The starting design is a 63-residue, four-helix minibinder set against a bacterial RNA polymerase sigma-70 region 2 domain-containing protein.

Target: MPHSPSDLTLIEKLQERKDEDSLLQLIERHSGIYHSMVNHFMSHPQNALDKDQMVNEKDATIYSAAMNYDPNRKTKFSTHLANQTKWKCLNLLNKNKRMKQFFIDEDENHFEPSCESFIADLTRGEVLSVFKTCLKKEKDERVKKIVDVRYGRADNKLTPWRVISEELKMSIQGCINIHNRFIEKVKRHIKNV

Starting design: MSDEDLERQAERLRRRYGRVGAAVARAFRRRHPDLSGPFFRHLVQLLLESPAFRERVRRAARR

Predicted complex (target, then binder):
Amino acid sequence: MPHSPSDLTLIEKLQERKDEDSLLQLIERHSGIYHSMVNHFMSHPQNALDKDQMVNEKDATIYSAAMNYDPNRKTKFSTHLANQTKWKCLNLLNKNKRMKQFFIDEDENHFEPSCESFIADLTRGEVLSVFKTCLKKEKDERVKKIVDVRYGRADNKLTPWRVISEELKMSIQGCINIHNRFIEKVKRHIKNV
Amino acid sequence: MSDEDLERQAERLRRRYGRVGAAVARAFRRRHPDLSGPFFRHLVQLLLESPAFRERVRRAARR
Repeated sequence: MPHSPSDLTLIEKLQERKDEDSLLQLIERHSGIYHSMVNHFMSHPQNALDKDQMVNEKDATIYSAAMNYDPNRKTKFSTHLANQTKWKCLNLLNKNKRMKQFFIDEDENHFEPSCESFIADLTRGEVLSVFKTCLKKEKDERVKKIVDVRYGRADNKLTPWRVISEELKMSIQGCINIHNRFIEKVKRHIKNV
Repeated sequence: MSDEDLERQAERLRRRYGRVGAAVARAFRRRHPDLSGPFFRHLVQLLLESPAFRERVRRAARR
């Protein structure tokens, strides 16, 4: 009976041949380390949005760590992944700290957010309408398929990238890149509203 | 999305984006009651984090 291949074997196959089965095994093996690191840095309820974002990016983070891992290092892949996850958590917290400070500072200036004209002015553009319009204009049929699976669950969760990849028979990185390029289009169009 | 889900999402958004975040979330939910929680939150965050929206907040906060 063959035994489980090493992390180095899986990473070699992934780096050299983009072997999806190797990536899936790496994700399965190392999800525990990933969740442990995310929970360590983001357990406080004030970080709930950041934690959800990191949970939704697990498969992408493990993939990125595997692709940038140098097999000639003395460091084990599990240590490398833990460090990459720590870096992403800290960078995300720092970015969002500045966003939080902006809105908290403005909140203390005593504006009344329930005022009808204020809310109407702030939400004049229709972000969902922009999203749907961009999606309808998209010539790459894969965009709609990815968006439908990613956001189509009835519960309060996004479909993990590895599940999208399996269902659509596309690489995980391909799904992520196509989705993120589309979201950047949406962001550009939101500026016009 | 249920009223319980809305209040949970509004509180998370208030913690990051202040009272304006919660107010926008409630207004957006009234317009789009059928959205799933994570998609709803993603859209509201796209709006709140846009530079144009933040500039509107800054103007409204000055007197």

Helix 1 lies by the target's Leu49, Asp50 and Asp52, while helices 2 and 3 meet its Val127, Leu128, Phe131 and Tyr151. Helix 4 rests on the target's Met99, Phe102, Phe103 and Leu122. Every structure and outcome here comes from computation, with no experiment behind it. All changes are made to the binder, each round starting from the best design so far.

## Round 1: Arg12 and Phe28

Q: True or false: arginine 12 to asparagine, with phenylalanine 28 to glutamate, is predicted to favor binding.

A: False; binding is predicted to suffer badly. Arg12 normally forms a salt bridge with the target's Asp52, and Phe28 lies against the target's Val127. The variant has no reliable pose. A charge beside that greasy valine may be costly, but neither change is isolated.

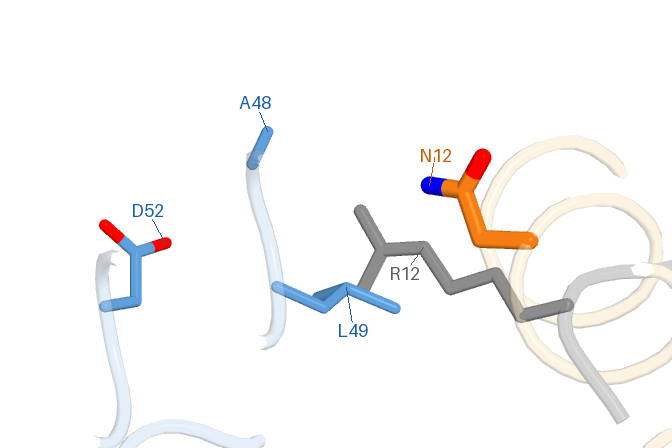
Arginine 12 to asparagine by the target's Ala48, Leu49 and Asp52, with the old side chain gray, the new one orange and target residues blue. In every panel, a dashed line is a polar contact in that particular model; the description keeps to bonds found in a majority of the models.

## Round 2: Pro51 and Phe53

Q: Would proline 51 to isoleucine, with phenylalanine 53 to lysine, help or hurt the modelled interaction?

A: Hurt. Ile51 gains contact with the target's Leu122, but Lys53 gives up the ring's packing on the target's Phe103 and Leu122. That oily patch probably suits phenylalanine better.

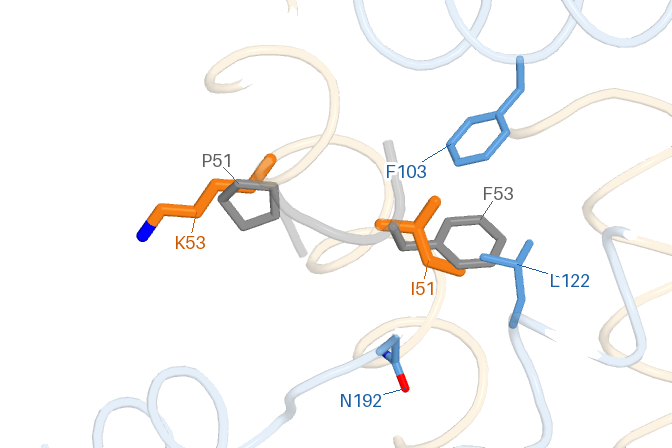
Proline 51 to isoleucine and phenylalanine 53 to lysine by the target's Phe103, Leu122 and Asn192, with the old binder laid onto the new pose.

## Round 3: Phe39 and Arg58

Q: Is phenylalanine 39 to valine, with arginine 58 to tryptophan, likely to gain or lose predicted affinity?

A: Likely to lose a great deal, and no dependable pose emerges. Phe39 spans the target's Leu128, Phe131 and Tyr151, whereas Arg58 only grazes the target. Valine may be too short, though the tryptophan could also matter.

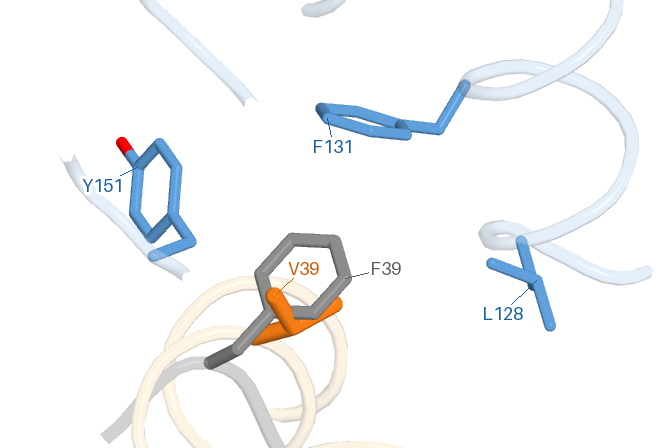
Phenylalanine 39 to valine by the target's Leu128, Phe131 and Tyr151.

## Round 4: Arg19

Q: What does arginine 19 to histidine do to predicted affinity?

A: Leaves it about the same. The salt bridge to the target's Asp107 goes, while the hydrogen bond from the binder's backbone stays. The charge pair seems dispensable.

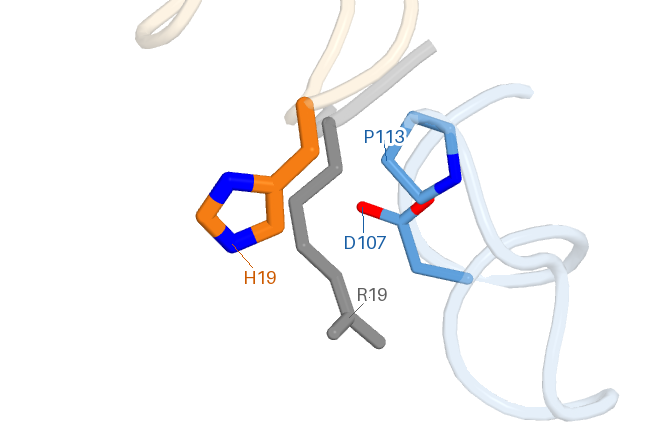
Arginine 19 to histidine by the target's Asp107 and Pro113.

## Round 5: Arg31 and Arg56

Q: Does arginine 31 to alanine, with arginine 56 to leucine, reduce the binder's predicted hold?

A: Yes, the modelled hold is reduced. Alanine loses Arg31's hydrogen bonds to the target's Thr123 and its salt bridge to the target's Glu126. Leu56 keeps contact with the target's Leu122 and removes a positive charge near the target's Arg124. Position 31 is the likelier cause, though not isolated.

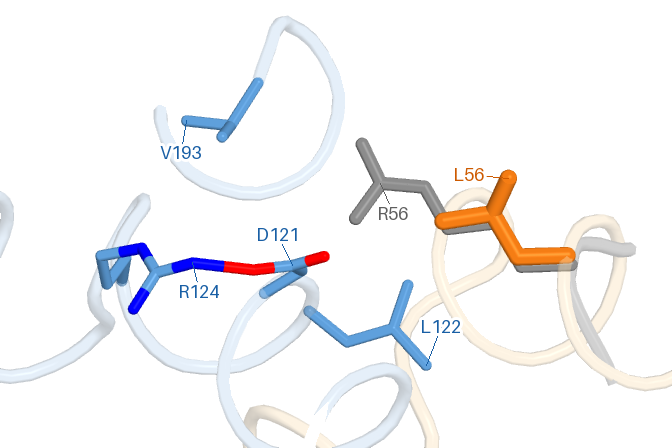
Arginine 56 to leucine by the target's Asp121, Leu122, Arg124 and Val193.

## Round 6: Ala27

Q: Is the predicted effect of alanine 27 to valine positive, negative or null?

A: Essentially null. Valine settles against the target's Ile119, which alanine only brushes, but the binder's Leu46 loses the target's Ile190. The two may offset each other.

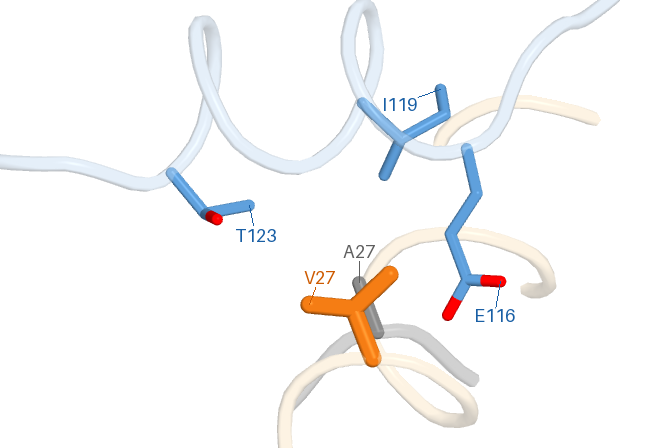
Alanine 27 to valine by the target's Glu116, Ile119 and Thr123.

## Round 7: Leu47 and Glu49

Q: True or false: leucine 47 to phenylalanine, with glutamate 49 to valine, is predicted to favor binding.

A: False; the prediction is far worse, with no trustworthy pose. The binder's Leu47 normally meets the target's Thr123, and its Glu49 the target's Met99. The ring might crowd the interface, or valine might unsettle the helix.

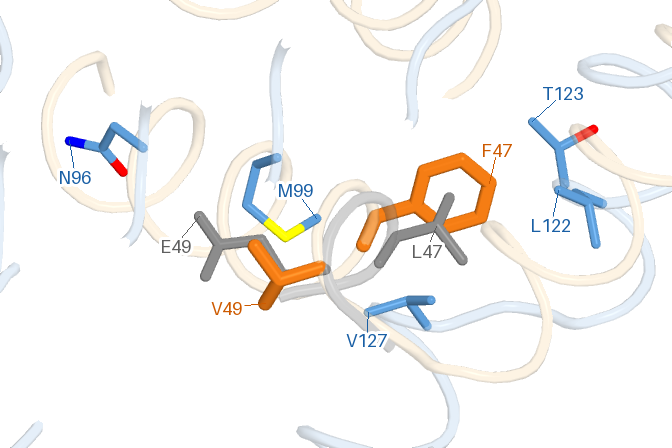
Leucine 47 to phenylalanine and glutamate 49 to valine by the target's Asn96, Met99, Leu122, Thr123 and Val127.

## Round 8: Ala23

Q: Would alanine 23 to arginine help or hurt the modelled interaction?

A: Neither, really. The longer side chain lies against the target's Cys115 and Ile119, while the binder's Arg31 loses a hydrogen bond to the target's Thr123. There seems to be room here, but little reward.

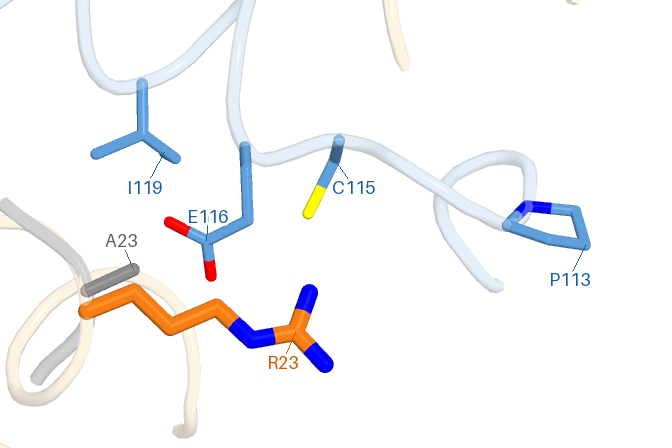
Alanine 23 to arginine by the target's Pro113, Cys115, Glu116 and Ile119.

## Round 9: Arg12

Q: Is arginine 12 to alanine likely to gain or lose predicted affinity?

A: Likely neither. Alanine still touches the target's Leu49 but drops the salt bridge to its Asp52. That bridge looks optional, which points suspicion in round 1 toward Glu28.

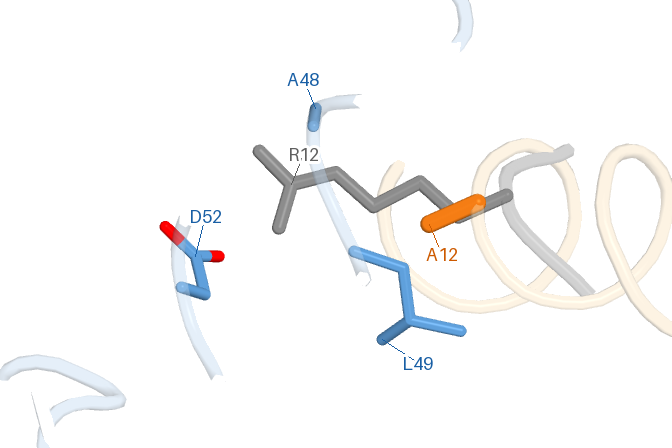
Arginine 12 to alanine by the target's Ala48, Leu49 and Asp52.

## Round 10: Leu43

Q: What does leucine 43 to lysine do to predicted affinity?

A: Leaves it roughly unchanged. Lysine keeps the target's Phe131 but loses its Val127 and Leu128. The binder's Phe28 shifts onto Leu128, perhaps compensating, and lysine's long carbon chain may partly stand in for leucine.

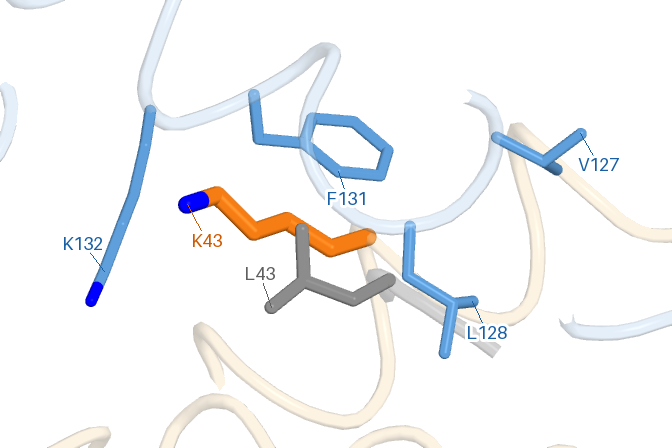
Leucine 43 to lysine by the target's Val127, Leu128, Phe131 and Lys132.

## Round 11: Phe39

Q: Does phenylalanine 39 to tyrosine reduce the binder's predicted hold?

A: No, the modelled hold is much the same. Tyrosine loses the target's Leu128 but stays against its Phe131 and Tyr151. With round 3, this suggests that the ring is what counts.

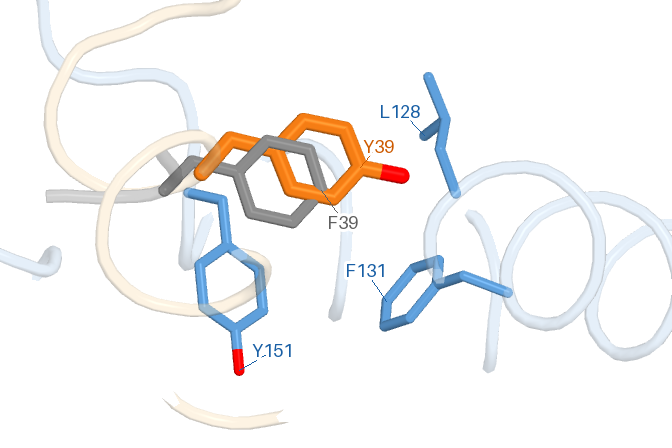
Phenylalanine 39 to tyrosine by the target's Leu128, Phe131 and Tyr151.

## Round 12: Phe28

Q: Is the predicted effect of phenylalanine 28 to tyrosine positive, negative or null?

A: About null. Packing on the target's Val127 gives way to a hydrogen bond with the backbone of its Leu128, apparently an even trade.

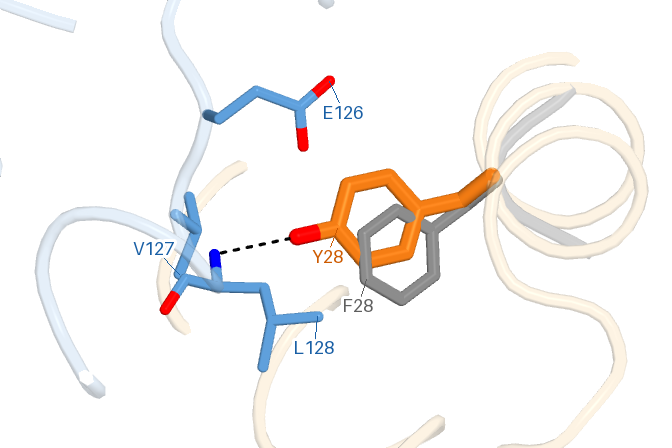
Phenylalanine 28 to tyrosine by the target's Glu126, Val127 and Leu128.

## Round 13: Leu6 and Gln9

Q: True or false: leucine 6 to phenylalanine, with glutamine 9 to leucine, is predicted to favor binding.

A: True, and both changes carry forward. Neither original residue has a lasting target contact, nor does Phe6, and Leu9 only skims the target's Leu49. The contacts do not explain the gain; a steadier helix 1 is one possibility.

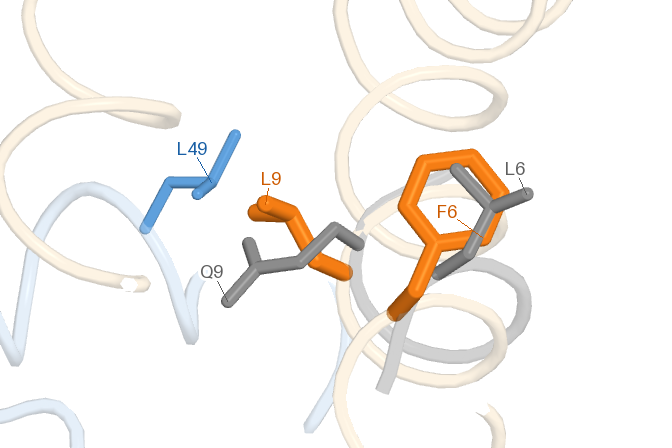
Leucine 6 to phenylalanine and glutamine 9 to leucine by the target's Leu49.

## Round 14: Arg31

Q: Would arginine 31 to glutamate help or hurt the modelled interaction?

A: Hurt. Glutamate still touches the target's Arg124 but loses the hydrogen bond to the backbone of its Thr123. The binder's Arg19 and Phe53 also lose contacts. A negative charge may be unwelcome near the target's Glu126.

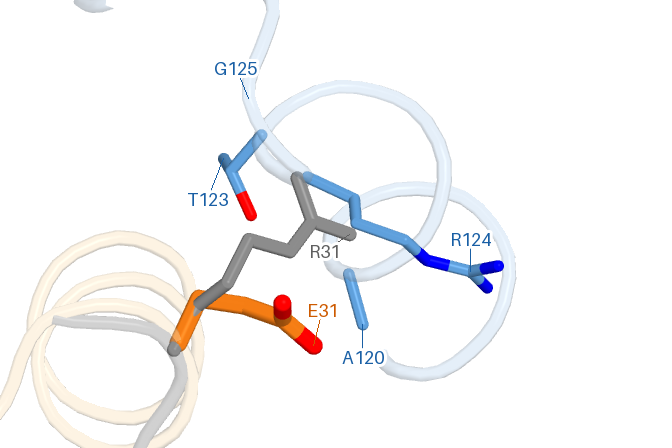
Arginine 31 to glutamate by the target's Ala120, Thr123, Arg124 and Gly125.

## Round 15: Arg41

Q: Is arginine 41 to lysine likely to gain or lose predicted affinity?

A: Likely neither. Lysine gives up the packing and backbone hydrogen bond at the target's Leu49, yet keeps the salt bridge to its Asp52. Charge may be enough here.

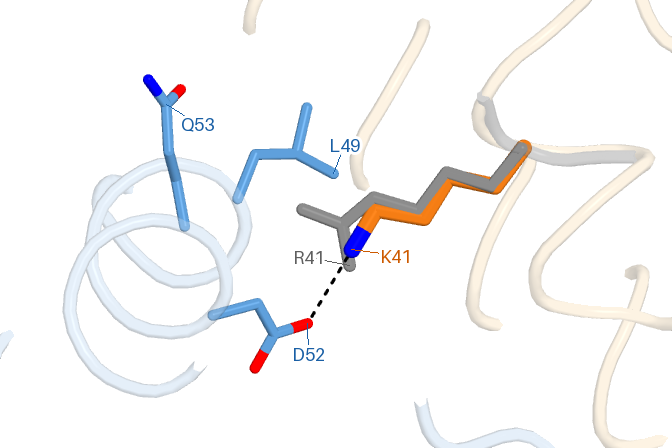
Arginine 41 to lysine by the target's Leu49, Asp52 and Gln53.

## Round 16: Arg31

Q: What does arginine 31 to lysine do to predicted affinity?

A: Leaves it about where it is. Lysine also loses the hydrogen bond to the target's Thr123, and only brushes its Glu126. Since the alanine and glutamate variants fare worse, positive charge probably matters more than that bond.

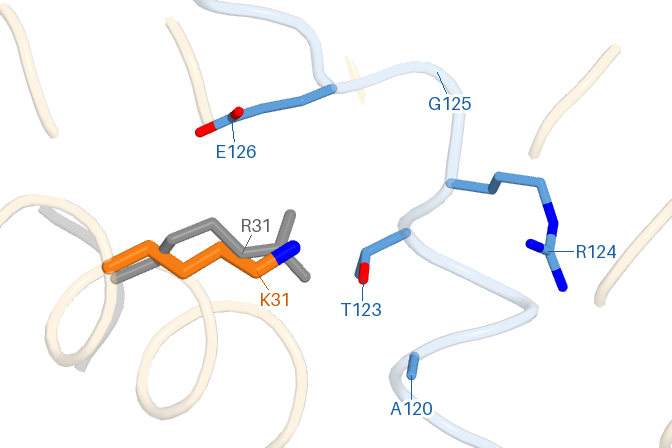
Arginine 31 to lysine by the target's Ala120, Thr123, Arg124, Gly125 and Glu126.

## Round 17: Arg16 and Leu43

Q: Does arginine 16 to alanine, with leucine 43 to glutamine, reduce the binder's predicted hold?

A: Yes, the modelled hold weakens. Alanine loses the salt bridge to the target's Asp50 and close packing on its Leu49 and Asn96. Gln43 keeps the target's Leu128 and Phe131 but loses its Val127. Because position 43 tolerates lysine, losing Arg16 is the likelier cause.

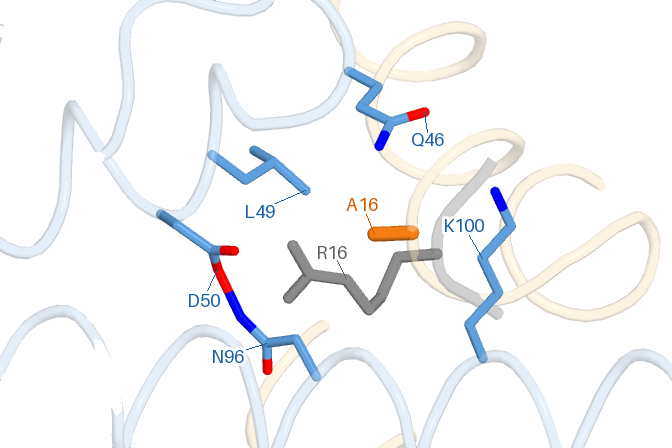
Arginine 16 to alanine by the target's Gln46, Leu49, Asp50, Asn96 and Lys100.

## Round 18: His42

Q: Is the predicted effect of histidine 42 to leucine positive, negative or null?

A: Positive, and the change is kept. Histidine touches and hydrogen-bonds to the target's Tyr151. Leucine forgoes the bond but nestles among the target's Phe131, Tyr151 and Ile183, a hydrophobic pocket that seems to prefer a nonpolar side chain.

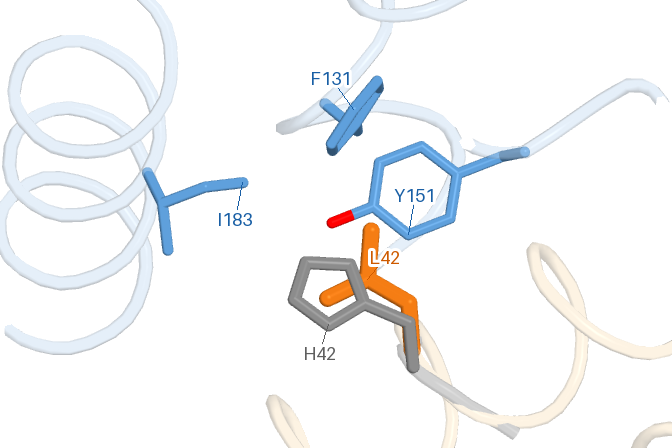
Histidine 42 to leucine by the target's Phe131, Tyr151 and Ile183.

## What this target wants

The best design combines leucine 6 to phenylalanine, glutamine 9 to leucine and histidine 42 to leucine. It has a confidently modelled interface and is predicted to bind far better than the start.

Final design: MSDEDFERLAERLRRRYGRVGAAVARAFRRRHPDLSGPFFRLLVQLLLESPAFRERVRRAARR

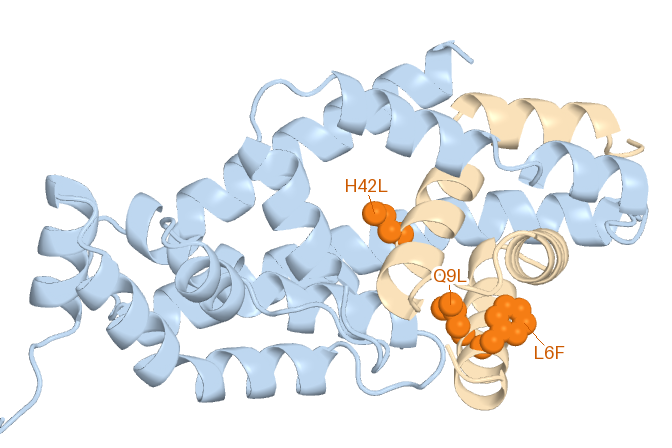
The final complex, with the target pale blue, the binder pale orange and the changed side chains as orange spheres.

The predictions favor covering the target's hydrophobic patch from Val127 and Leu128 to Phe131, Tyr151 and Ile183, with leucine at binder position 42 and aromatic rings at 28 and 39. They also favor keeping the binder's Phe53 against the target's Phe103 and Leu122, and the Phe6 and Leu9 pair in helix 1. Around these, they support a positive charge at 31, probably arginine at 16, and either arginine or lysine at 41. Binder positions 12, 19, 23, 27 and 43 each tolerate a substitution.

The clearest thing to avoid is glutamate at 31. Glutamate at 28, valine at 39, lysine at 53 and the pairing of Phe47 with Val49 also look risky, though the evidence for each comes only from paired changes.